The target is tRNA 2-thiouridine synthesizing protein A from Micrococcales, and the sequence studied may be one domain of it. Its binding site is largely helical, with contributions from strand and loop residues.

Target sequence: MTVHIDGGDLGCARLLVLLRDRARELAPGTVVHLTTSDPVAPVDLPAWCRLTGHRYLGPVPDGPPPATYAVEVVAGARATDPERPWHLAAGGAADG

Starting binder, a nanobody (VHH): QVQLQESGGGLVQPGGSLRLSCAASGFSVSKYVMSWVRQAPGEGREWVSDIFASGGMTFYADSVKGRFTIARDNVKNTLYLLMDSLKSDDTAVYYCARERPNSDGEGDERYAHWGQGTQVTVSS

The target's helices present the hydrophobic residues A13, L16, V43, A47, W48 and L51 alongside the charged D44 and R50. Numbering is sequential along each chain and follows no antibody scheme. Each mutant is built on and compared with the current lead, initially the starting binder. All structures and binding effects here are computed, and none is measured.

## Mutant 1: S54→Y and N102→M

In CDR2, S54 touches target C12 and hydrogen-bonds to D44, while in CDR3, N102 hydrogen-bonds to target P42 and Y56 and rests against P59. Replacing both is predicted to diminish binding greatly. No reliable pose emerges. Lost hydrogen bonds and added bulk may contribute, but the two mutations cannot be judged separately.

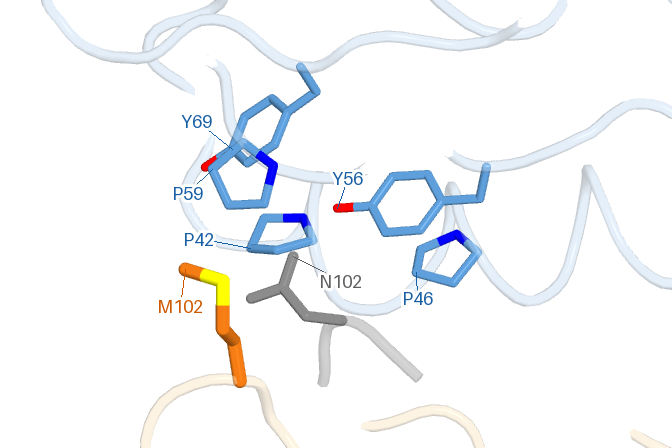
N102→M overlaid on the earlier pose, with the old side chain gray, the new one orange and target residues, including P42, Y56 and P59, blue. Each close-up shows one of several predicted models, with close polar atoms joined by dashes; the description keeps to bonds found in a majority of the models.

## Mutant 2: S54→N and E99→D

This pair alters S54, the partner of target D44, and shortens CDR3 residue E99, which forms a salt bridge with target R50. The combination is predicted to diminish binding. The binder's placement is uncertain, although either mutation could plausibly upset the spacing of a polar contact.

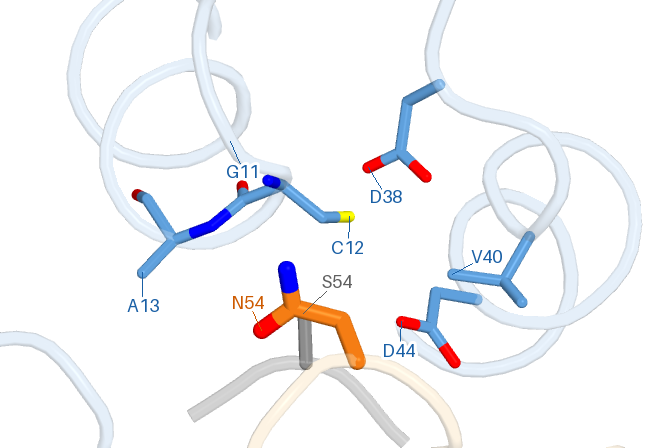
S54→N near target C12, A13 and D44.

## Mutant 3: F59→R

F59 in CDR2 lies against target L51 and W86. Arginine here is predicted to diminish binding sharply. The complex cannot be modelled with confidence, but a charged group is probably a poor substitute for an aromatic ring on this hydrophobic patch.

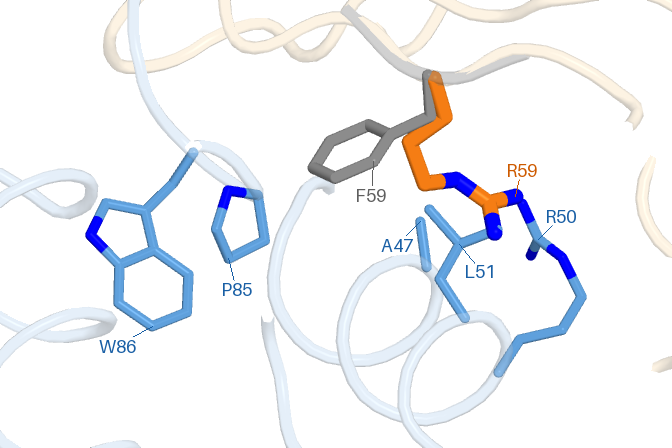
F59→R superimposed on the earlier pose, with target R50, L51 and W86.

## Mutant 4: N102→G

Glycine removes the side chain of N102, which reaches target Y56 and P59 while its backbone bonds to P42. Predicted binding is essentially unchanged, and the mutation is not kept. In a shifted pose, G102 only grazes target P42 and P46, and binder P101 leaves target V43. The contacts do not explain why these losses are tolerated.

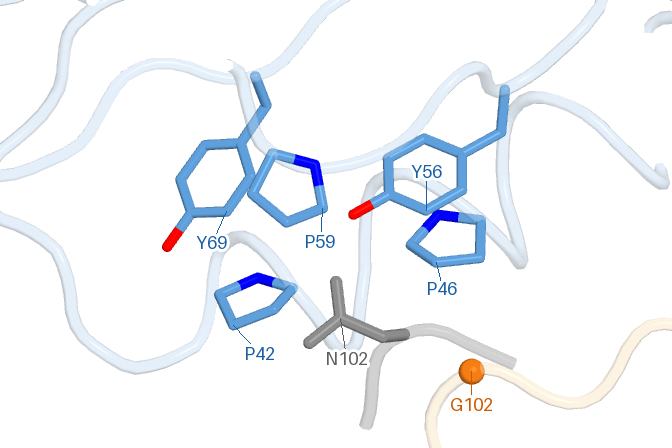
N102→G beside target P42, P46, Y56 and P59.

## Mutant 5: G105→E

G105 in CDR3 makes only marginal contact with target R50. Glutamate is predicted to boost binding, and this mutant becomes the current lead. The E105 backbone hydrogen-bonds to R50, and binder N102 gains packing against target P42. Since no salt bridge appears, the benefit may come from steadying the loop by replacing a flexible glycine.

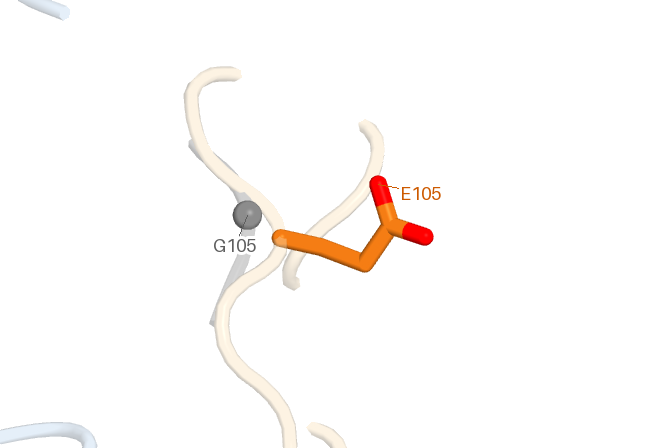
G105→E, with no target residue near enough to be drawn.

## Mutant 6: M57→L and P101→I

M57 in CDR2 contacts target A13 and W86, and P101 in CDR3 contacts target V43. Together the mutations are predicted to boost binding, and both are carried forward. The pose shifts, yet L57 and I101 keep the same partners. Branched hydrophobic side chains may fit these surfaces better, though neither mutation can be credited alone.

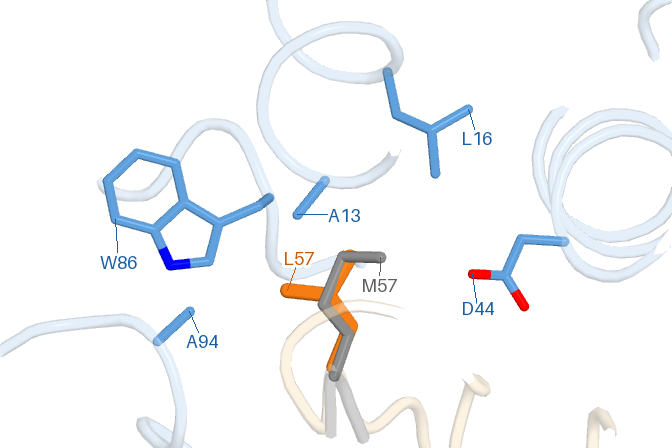
M57→L with target A13, L16 and W86.

## Mutant 7: V33→N

In the current lead, V33 of CDR1 sits against target V43, D44 and A47. The mutation is predicted to diminish binding strongly, and it leaves no dependable pose. An amide pressed against this mostly nonpolar stretch of helix would probably shed water without adequate hydrogen bonds in return.

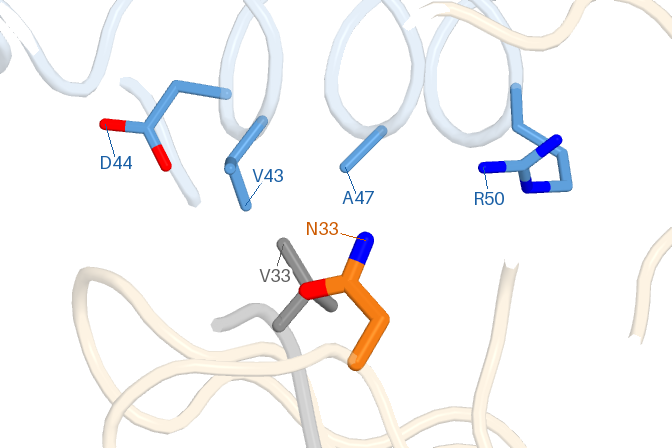
V33→N facing target V43, D44 and A47.

## Mutant 8: N102→S

N102 now packs against target P42 and P59 and retains its hydrogen bonds to P42 and Y56. Serine is predicted to diminish binding greatly. The binder shifts, leaving S102 without a stable target contact. Shorter reach alone cannot account for this, because glycine is tolerated in an earlier background, so loop conformation may also matter.

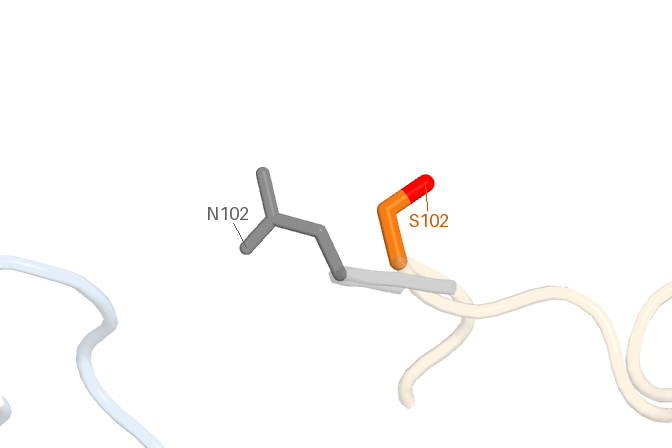
N102→S with the old binder overlaid on the new pose and no target residue within drawing range.

## Mutant 9: E99→Q

Glutamine removes the charge with which E99 forms its salt bridge to target R50. The change is predicted to boost binding and joins the current lead. Q99 holds R50 through a hydrogen bond. A neutral amide of the same length plausibly preserves the contact while costing less to withdraw from water.

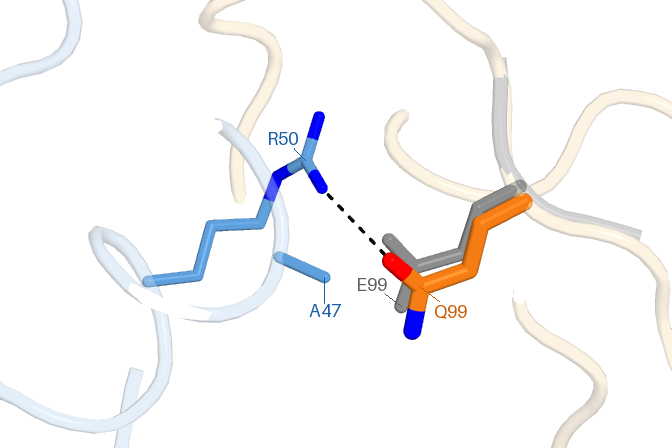
E99→Q beside target A47 and R50.

## Mutant 10: N102→H

Histidine places a ring where N102 meets target P42, Y56 and P59. This substitution is predicted to diminish binding. H102 keeps the backbone bond and packing with P42 but loses Y56 and P59, suggesting that the ring fits poorly in this pose. Elsewhere, binder K65 moves away from the like-charged target R78, apparently without offsetting the cost.

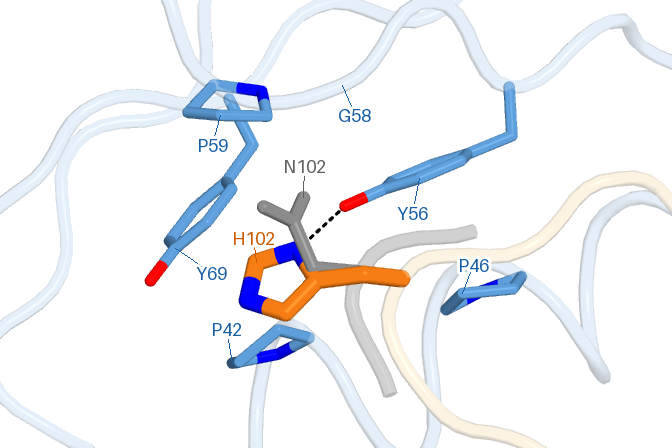
N102→H among target P42, Y56 and P59.

## Mutant 11: Q99→F

Q99 contributes a hydrogen bond to target R50. Exchanging it for phenylalanine is predicted to diminish binding severely. The ring packs against target P46, A47 and R50, but the pose moves: binder S54 loses target A13, I101 loses V43, and N102 loses its backbone bond to P42. Accommodating the ring seems to displace other parts of the interface.

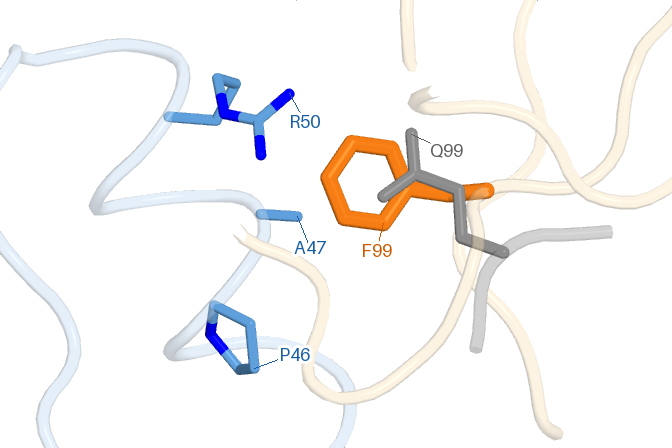
Q99→F with target P46, A47 and R50.

## Mutant 12: N102→D

Aspartate adds a charge while preserving the shape that N102 presents to target P42, Y56 and P59. Predicted binding stays about level, so the current lead keeps asparagine. D102 retains both hydrogen bonds and packs against P42 and Y56, which suggests that similar geometry is sufficient despite the charge.

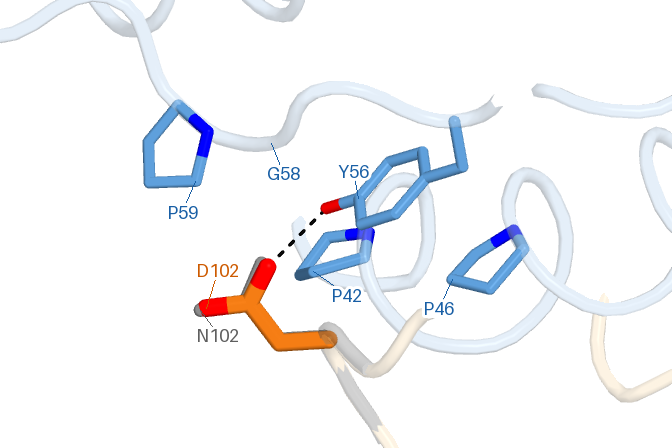
N102→D next to target P42, Y56 and P59.

## Mutant 13: F52→Q

F52 in CDR2 nestles among target L16, D44, A47, W48 and L51. Glutamine is predicted to diminish binding by a wide margin. No trustworthy pose is available, but a flexible polar side chain is unlikely to fill this largely hydrophobic pocket as the ring does.

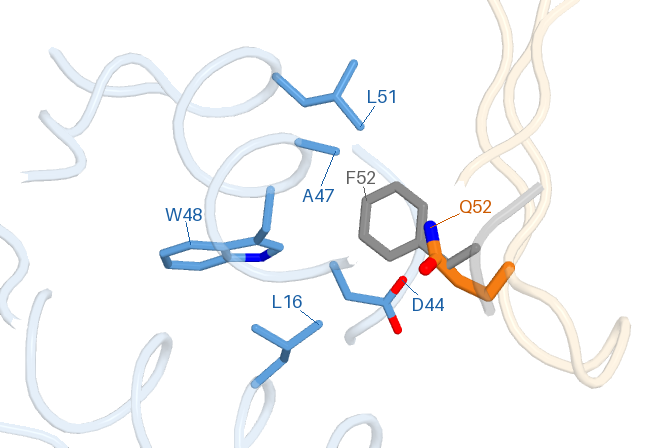
F52→Q overlaid on the earlier pose, with target L16, A47, W48 and L51.

## Mutant 14: D50→P and S54→R

CDR2 residue D50, salt-bridged to target R50 in the starting complex, now only brushes L51. Binder S54 touches target C12 and A13 and hydrogen-bonds to D44. Jointly, the mutations are predicted to diminish binding greatly, and the pose becomes uncertain. Proline could distort the backbone and arginine could crowd the site, but their effects are not separated.

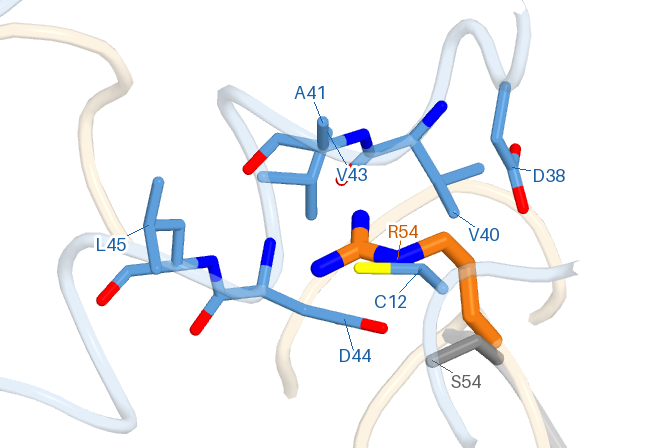
S54→R superimposed on the earlier pose, near target C12, V40 and D44.

## Mutant 15: V33→Y and S54→K

Larger residues replace V33, which contacts target V43, D44 and A47, and S54, which contacts target C12, A13 and D44. The pair is predicted to diminish binding sharply. Crowding at either position is plausible, although the lack of a reliable pose leaves the cause open.

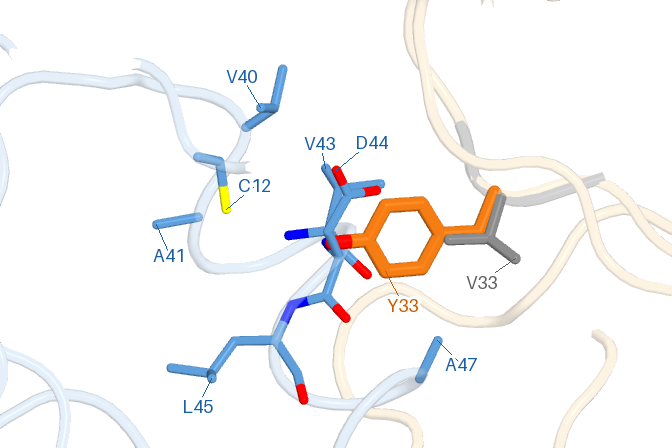
V33→Y placed on the earlier pose, with target V43, D44 and A47.

## Mutant 16: A53→N

A53 in CDR2 touches target V40 and bonds through its backbone to D44. Asparagine is predicted to diminish binding strongly. Both contacts survive in a shifted pose, so they do not explain the result. The larger side chain may force a less favorable seating of the binder.

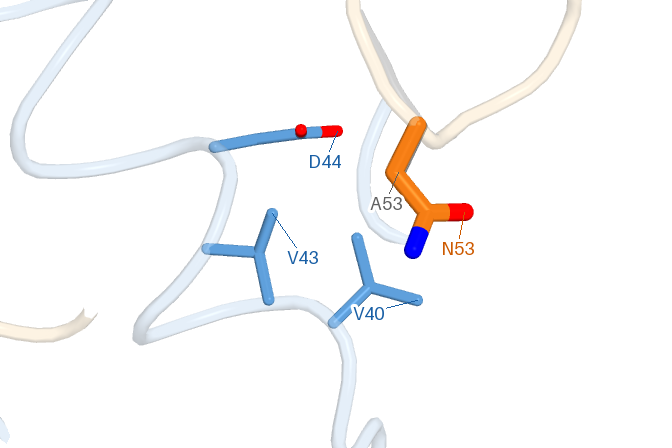
A53→N beside target V40, V43 and D44.

## The preferred interface

The best design of the series is mutant 9, which carries M57→L, E99→Q, P101→I and G105→E. Together these are predicted to boost binding greatly over the starting binder, and the interface is modelled with confidence.

Final sequence: QVQLQESGGGLVQPGGSLRLSCAASGFSVSKYVMSWVRQAPGEGREWVSDIFASGGLTFYADSVKGRFTIARDNVKNTLYLLMDSLKSDDTAVYYCARQRINSDEEGDERYAHWGQGTQVTVSS

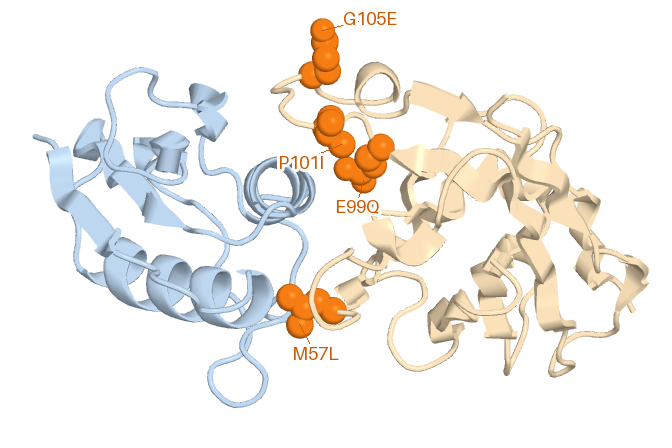
The whole final complex, with the target pale blue, the binder pale orange and side chains that differ from the start as orange spheres.

The predictions favor a binder that covers the target's helices with hydrophobic side chains. Aromatic F52 fills the pocket around target L16, W48 and L51, F59 covers target L51 and L88, and compact V33 meets target V43 and A47. Binder L57 and I101, supported only as a pair, extend this coverage over target A13 and V43. Near target D44, the small binder residues A53 and S54 supply hydrogen bonds, although S54 is never mutated alone.

Around target R50, the predictions favor neutral glutamine at binder position 99 and glutamate over glycine at 105, where the contact is through the backbone. At 102, asparagine or aspartate bonds to target P42 and Y56, and glycine is tolerated in the starting background. The choices to avoid, on these predictions, are polar or charged replacements at binder positions 33, 52 and 59, added bulk at 53 and probably 54, an aromatic ring at 99, and serine or histidine at 102.